Biochemist: The target is bacterial uL18, a protein of the large ribosomal subunit, and the binder is a nanobody.

Target sequence: MNTKNLLNKKRISRKKRTRAKISGSSERPRLSIFRSTRFLYAQLIDDTRHKTLASATTRSLNVEEKKKKKTEQAKILGVVIAKKAVELGIKKIIIDRGSYRYHGRVKALTEGVRSEGLSI

Starting nanobody: QVQLQESGGGLVQPGGSLRLSCAASGFTDYAFDESWVRQAPGKGLEVVSDIDRDDGRPYYADSVRGRFTISRDNAKNTLYLQMNSLKPEDTAVYYCAKVVLDEDGLFHYYRGPGTQVTVSS

Computed backbone of the complex, before any changes:
Amino acid sequence: MNTKNLLNKKRISRKKRTRAKISGSSERPRLSIFRSTRFLYAQLIDDTRHKTLASATTRSLNVEEKKKKKTEQAKILGVVIAKKAVELGIKKIIIDRGSYRYHGRVKALTEGVRSEGLSI
Amino acid sequence: QVQLQESGGGLVQPGGSLRLSCAASGFTDYAFDESWVRQAPGKGLEVVSDIDRDDGRPYYADSVRGRFTISRDNAKNTLYLQMNSLKPEDTAVYYCAKVVLDEDGLFHYYRGPGTQVTVSS
């Protein structure tokens, strides 16, 4: 193997590792999060099949739940999406925070997911 | 399927104005939220404004309230963001986004490739 081929293999290997960290599967789907001004949206995605397995949103919460603070609503959403995951036989997920910091509503959602026994 | 394309970005001086457009194609009648989201250099995503299809009301982040106006032309299926009194802090890539409910009750989030807005003296 010549020097060029060795260097090329190293570059390809690094790219594969980085991309694998954010790719979901049917066994460990990607939890994708989007925030609007009023609502939080969550999806469980199987990237190998390009398919959304489950979704939930704080838009669908009942009147009493919507009166709660946004962080409380986010925690409830984490519980809701985790229960859907359990119903599908999912035990592990990957949280895809995108460019969101692990704070506030994203943290609360994650806490809700863990409270239902899912491994992150 | 749903395709989103932003336009209208560019370079503008502080105090200037720009109007962003987002053309949507392939949409269904189940769209619930349409929004503008931005990412400044080295910063996280910030939702700038959205319009709720259920009540038709516009909503704004505090950082842009009074300066930006979101609107929609249903006939052209186009979302707009009128940006006035622009500041250097408004420099970002601006994305339009759409949340669509499919027939199975699943929400799908779509975001366009974005348009660059640069506010520089």
């Amino acid at each position: 193997m010549n020097t060029k081929n060795l260097l090329n293999k190293k570059r390809i290997s690094r790219k594969k590792r980085t991309r694998a960290k954010i790719s979901g599967s049917s066994e460990r789907p990607r939890l994708s999060i989007f925030r609007s001004t009023r609502f939080l949206y969550a999806q469980l995605i199987d990237d190998t099949r390009h398919k959304t397995l489950a979704s939930a949103t704080t838009r669908s919460l009942n009147v009493e739940e919507k009166k709660k603070k946004k962080t409380e609503q986010a925690k409830i959403l984490g519980v809701v999406i985790a229960k859907k995951a359990v119903e599908l036989g999912i035990k592990k997920i990957i949280i895809d925070r995108g460019s969101y910091r692990y704070h506030g509503r994203v943290k609360a959602l994650t806490e809700g997911v863990r409270s239902e026994g899912l491994s992150i | 399927q749903v395709q989103l394309q932003e336009s209208g970005g560019g370079l503008v001086q502080p105090g200037g104005s720009l109007r962003l457009s987002c053309a949507a194609s392939g949409f269904t009648d189940y769209a619930f939220d349409e929004s503008w989201v931005r990412q400044a250099p080295g910063k996280g995503l910030e939702v700038v404004s959205d319009i709720d299809r259920d009540d038709g009301r516009p909503y704004y982040a505090d950082s842009v309230r009074g300066r930006f106006t979101i609107s929609r032309d249903n006939a052209k299926n186009t979302l707009y963001l009128q940006m006035n009194s622009l500041k250097p802090e408004d420099t970002a890539v601006y994305y339009c986004a759409k949340v669509v409910l499919d027939e199975d009750g699943l929400f799908h989030y779509y975001r366009g490739p974005g348009t660059q807005v640069t506010v520089s003296s």

Where do they meet?

Structural biologist: On target strands carrying Phe34, Tyr41 and Ser55, the Ser36 to Phe39 loop, and helical Arg59, with further contact around Ser99. All three CDRs and some framework residues take part. Numbering is sequential along each chain, not by an antibody scheme. Structures and binding outcomes alike are computed, not measured.

Biochemist: Does D33Y make the binder stick better?

Structural biologist: No, predicted binding is far worse. In CDR1, Asp33 hydrogen-bonds to target Tyr41, rests against it, and forms a salt bridge with target Arg59. Tyrosine removes the charge and adds a ring that may not fit; the variant has no reliable placement.

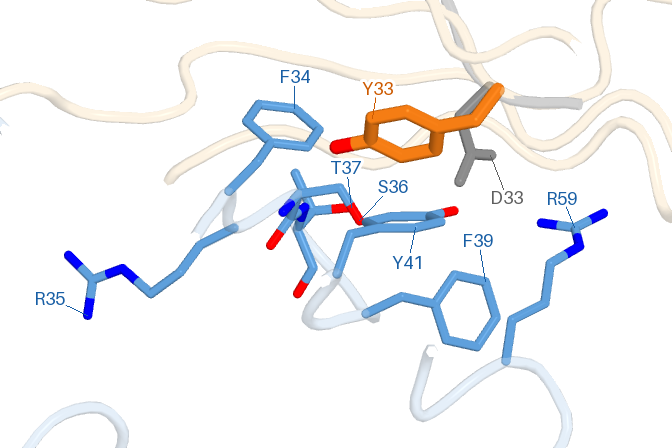
D33Y overlaid on the earlier pose, with the old side chain gray, the new orange, and target residues including Tyr41 and Arg59 blue. Throughout, dashed lines are the polar contacts of just the one model drawn; a bond that most other predictions lack is treated as absent in the text.

Biochemist: Does D50S give the target a stronger partner?

Structural biologist: No, a predicted equivalent, so the starting design stays. At this CDR2 position, serine keeps aspartate's packing and hydrogen bonds with target Thr37 and adds one through its own backbone. A small polar group seems sufficient, even uncharged.

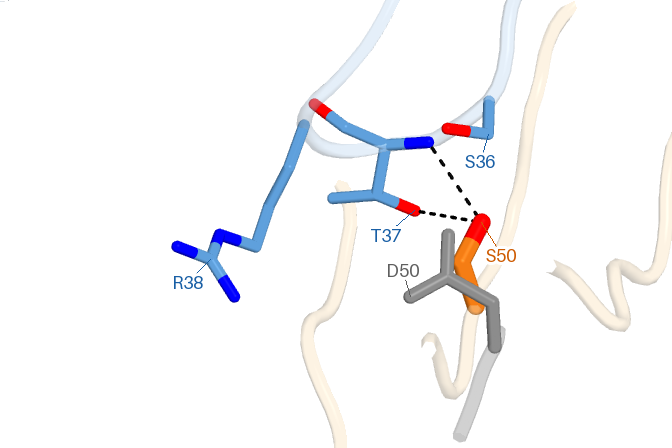
D50S beside target Ser36, Thr37 and Arg38.

Biochemist: Is the binder improved by F107I?

Structural biologist: It appears so in the prediction, and the mutation is kept. In CDR3, isoleucine retains phenylalanine's packing against target Tyr41, Ser55 and Thr57 and adds Ala56, though a backbone hydrogen bond to target Gln43 goes. A smaller aliphatic group may settle more closely against these strands.

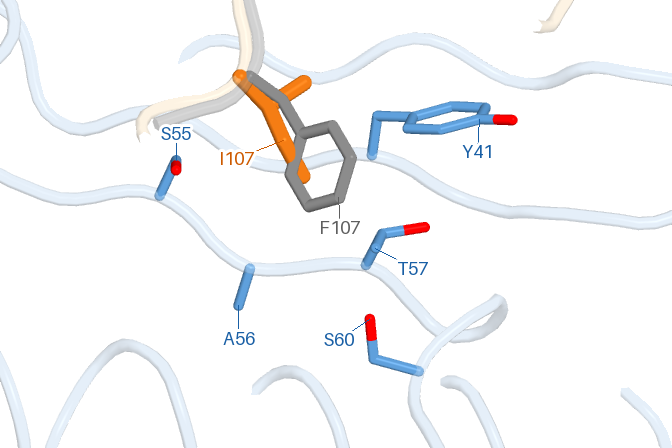
F107I with target Tyr41, Ser55, Ala56 and Thr57.

Biochemist: Is binding up, down or flat after A31V?

Structural biologist: Flat, as modelled, so alanine stays. Neither side chain makes a consistent target contact from this CDR1 position, which probably explains the indifference.

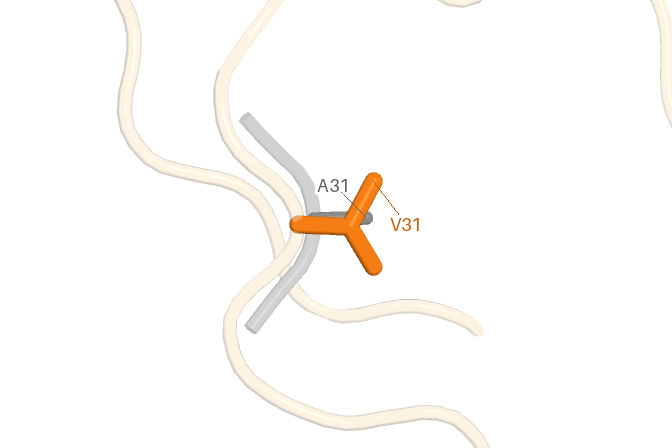
A31V, with no target residue close enough to draw.

Biochemist: Does the I107P variant lose or gain affinity?

Structural biologist: It loses a great deal of predicted affinity. Binder Ile107 hydrogen-bonds through its backbone to target Ser55. Proline lacks the amide hydrogen and constrains the loop, either of which could explain why no convincing complex emerges.

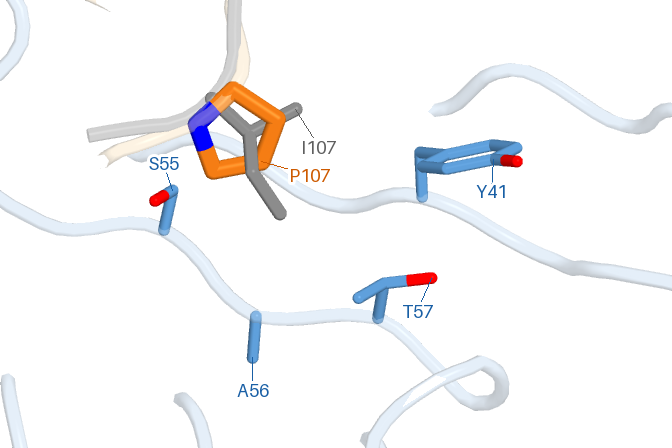
I107P overlaid on the earlier pose, near target Tyr41 and Ser55.

Biochemist: Does Y59T sacrifice binding strength?

Structural biologist: No, computed strength is preserved, though the mutation is not adopted. Like tyrosine, threonine in this CDR2 position touches target Thr37 and hydrogen-bonds to Arg38, but it no longer packs against that arginine. With other contacts shifting too, the ring looks dispensable.

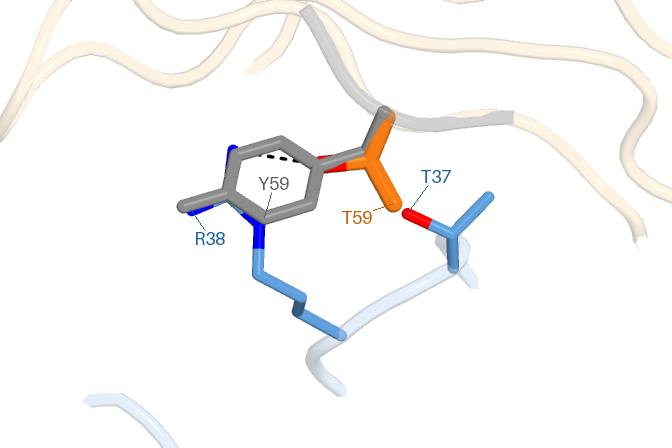
Y59T beside target Thr37 and Arg38.

Biochemist: Does I107Q make the binder hold on better?

Structural biologist: No, modelled binding is much worse, with no dependable pose. Isoleucine lies against target Tyr41 and the Ser55 to Thr57 stretch. Glutamine could still make the backbone bond, so I suspect its polar side chain suits that surface poorly.

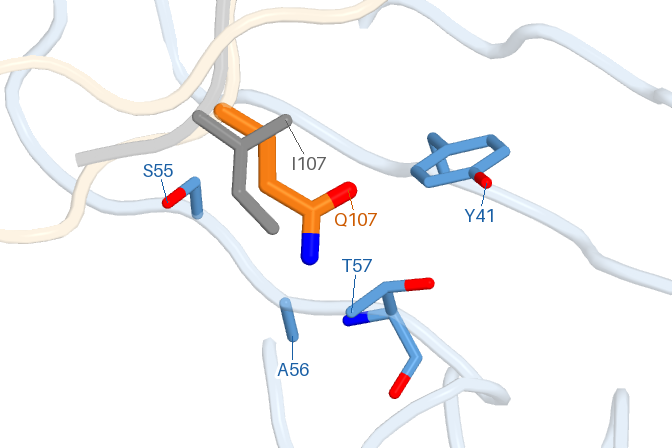
I107Q overlaid on the earlier pose, near target Tyr41, Ala56 and Thr57.

Biochemist: Does S35M make a stronger partner than the best design so far?

Structural biologist: Yes, a stronger one by prediction, and it carries forward. In CDR1, Ser35 only grazes target Phe34 and Ser36, whereas methionine packs against Ser36, perhaps filling spare room. Binder Val47 also reaches target Arg35, and binder Asp33 recovers the Arg59 salt bridge lost with F107I, although some packing on target Phe34 and Tyr41 disappears.

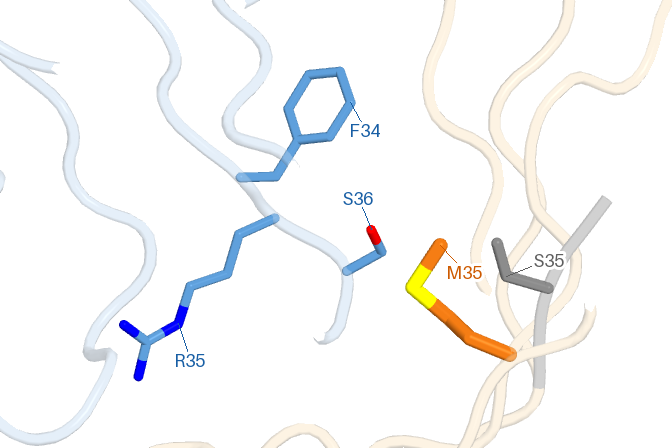
S35M with target Phe34, Arg35 and Ser36.

Biochemist: Is the design improved by M35Y?

Structural biologist: It appears not; predicted binding worsens sharply, and the binder's placement becomes uncertain. Flexible methionine can bend against target Ser36, where a broad, rigid ring probably cannot fit.

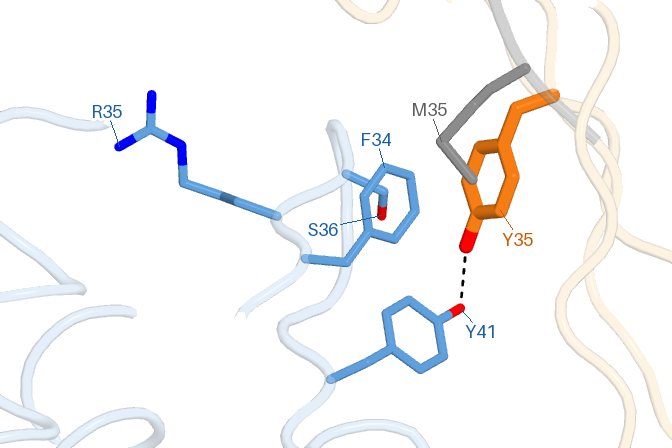
M35Y with target Phe34, Ser36 and Tyr41.

Biochemist: Up, down or flat after V99F?

Structural biologist: Far down in the prediction. Val99 in CDR3 nestles against the rings of target Phe34 and Tyr41. Phenylalanine yields no trustworthy pose, plausibly because it overfills a space that valine already occupies well.

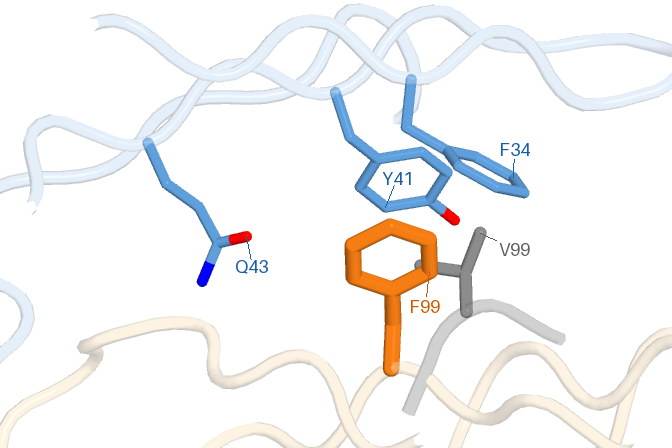
V99F beside target Phe34, Tyr41 and Gln43.

Biochemist: Does D50Y gain or lose affinity?

Structural biologist: It is expected to lose heavily. Binder Asp50 sits against target Ser36 and Thr37, hydrogen-bonding to the latter's side chain and backbone. The variant finds no clear binding arrangement. Since serine is tolerated, bulk is a likelier cause than lost charge.

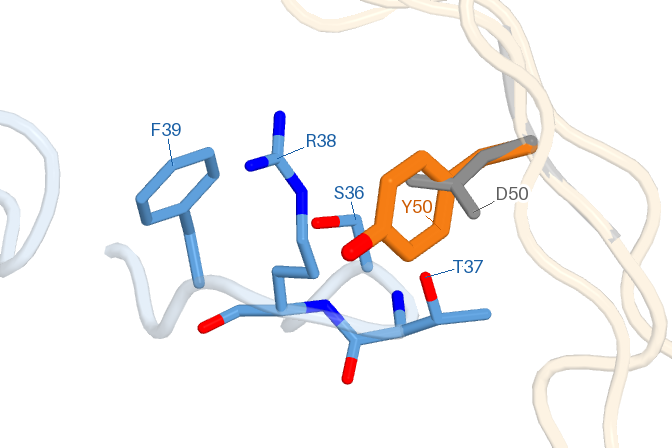
D50Y overlaid on the earlier pose, along target Ser36 to Phe39.

Biochemist: Does F32N cost binding strength?

Structural biologist: Yes, predicted strength drops. Phe32 in CDR1 leans on target Arg59 and makes a backbone hydrogen bond to it, while asparagine hardly reaches it. Arginine's side chain has a hydrocarbon stretch, which a short polar residue probably covers poorly.

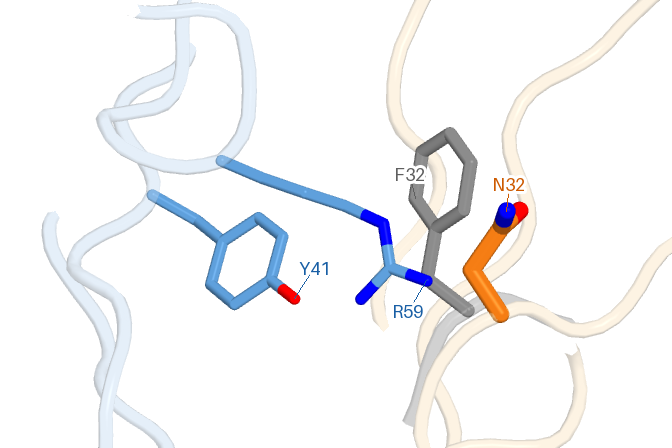
F32N near target Tyr41 and Arg59.

Biochemist: Does D33Q help the binder stick?

Structural biologist: No, computed binding stays roughly level, and aspartate remains. Glutamine keeps a hydrogen bond to target Ser36 and gains packing on Phe39, but loses the target's Tyr41 hydrogen bond and Arg59 salt bridge. The charge seems replaceable, which points to size or shape as tyrosine's problem here.

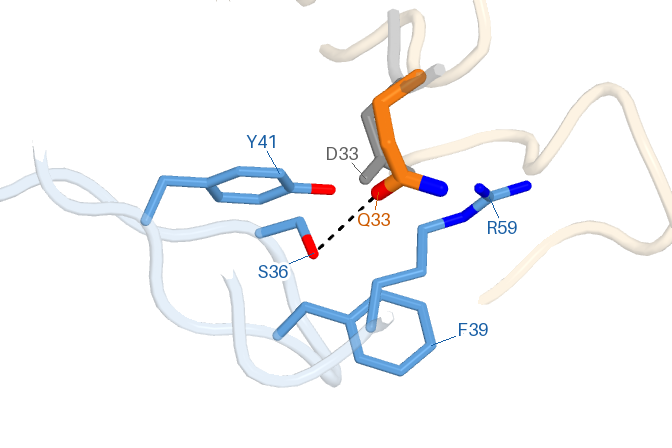
D33Q with target Ser36, Phe39, Tyr41 and Arg59.

Biochemist: Does D50T offer the target a stronger partner?

Structural biologist: No, a far weaker one as modelled, without a settled pose. Aspartate and serine both hydrogen-bond to target Thr37. Threonine has serine's hydroxyl, so its extra methyl branch may crowd the loop or misdirect that group.

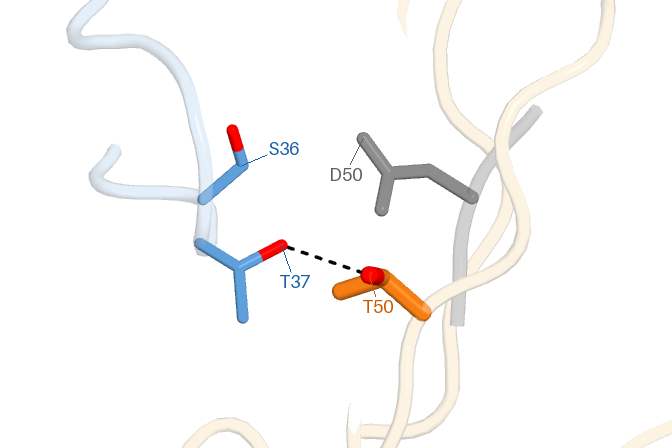
D50T beside target Ser36 and Thr37.

Biochemist: Is I107V an improvement?

Structural biologist: Apparently not; predicted binding is about the same, and isoleucine stays. Valine loses target Ala56 and Thr57 but keeps the current packing on Phe34, Tyr41 and Ser55 and the backbone bonds to Gln43 and Ser55. Those shared contacts seem to suffice.

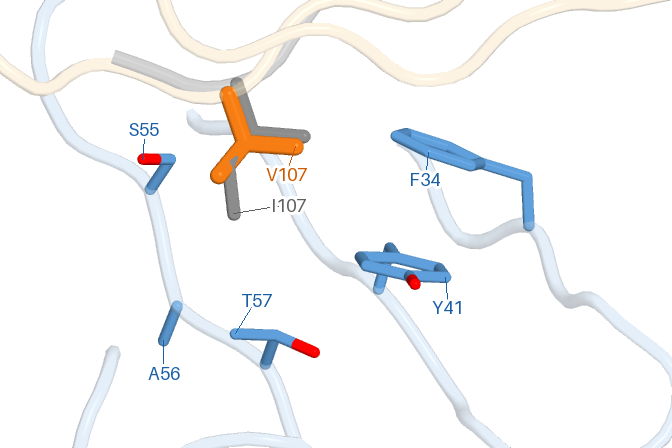
I107V with target Phe34, Tyr41 and Ser55 to Thr57.

Biochemist: Which way does binding go after F32L?

Structural biologist: Up, by prediction, making this the best design so far. Leucine keeps phenylalanine's packing and backbone hydrogen bond with target Arg59, while binder Ile107 loses touch with target Phe34. These contacts do not explain the gain.

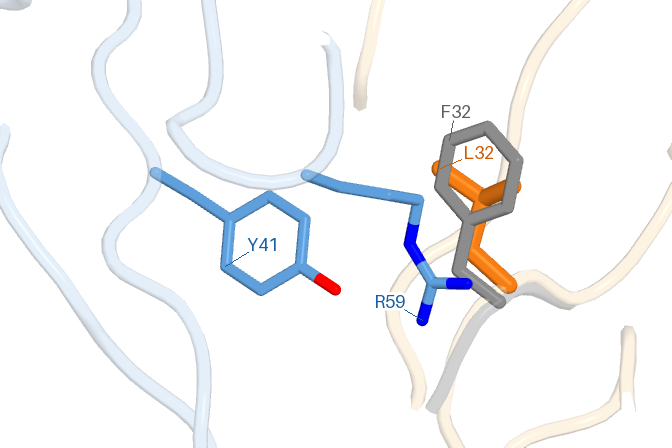
F32L near target Tyr41 and Arg59.

Biochemist: Does the Y30R variant lose or gain affinity?

Structural biologist: It gains predicted affinity and is kept. Neither tyrosine nor arginine at this CDR1 position contacts the target steadily, so the contacts leave the reason open.

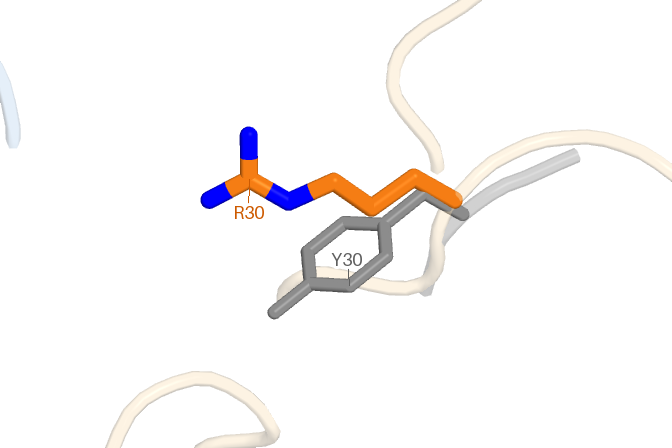
Y30R, with no target residue close enough to draw.

Biochemist: Which design is best overall?

Structural biologist: Y30R/F32L/S35M/F107I, which has a confidently modelled interface and is predicted to bind far better than the start.

Its sequence: QVQLQESGGGLVQPGGSLRLSCAASGFTDRALDEMWVRQAPGKGLEVVSDIDRDDGRPYYADSVRGRFTISRDNAKNTLYLQMNSLKPEDTAVYYCAKVVLDEDGLIHYYRGPGTQVTVSS

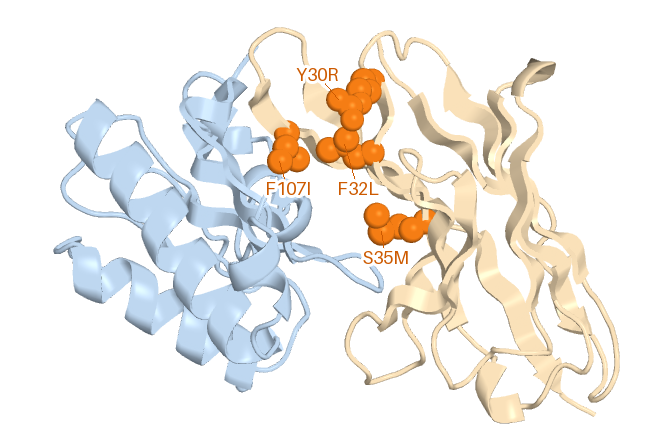
The whole final complex, with the target pale blue, the binder pale orange and side chains that differ from the start as orange spheres.

Biochemist: What does this target want from a binder?

Structural biologist: The predictions favor aliphatic side chains of moderate size: isoleucine or valine at binder position 107, with its backbone bonded to target Ser55; valine at 99 against target Phe34 and Tyr41; methionine at 35 against target Ser36; and leucine at 32 against target Arg59. Arginine at binder position 30 is favored too, without an evident contact.

Along the target's Ser36 and Thr37, they favor hydrogen-bonding partners: aspartate or glutamine at binder position 33, and aspartate or serine at 50. Binder Asp52, Asp54 and Asp55 supply salt bridges to the target's Arg38 and Arg59 pair, though no variant tests them.

The predictions argue against the aromatic replacements tried at binder positions 33, 35, 50 and 99, threonine at 50, asparagine at 32, and proline or glutamine at 107.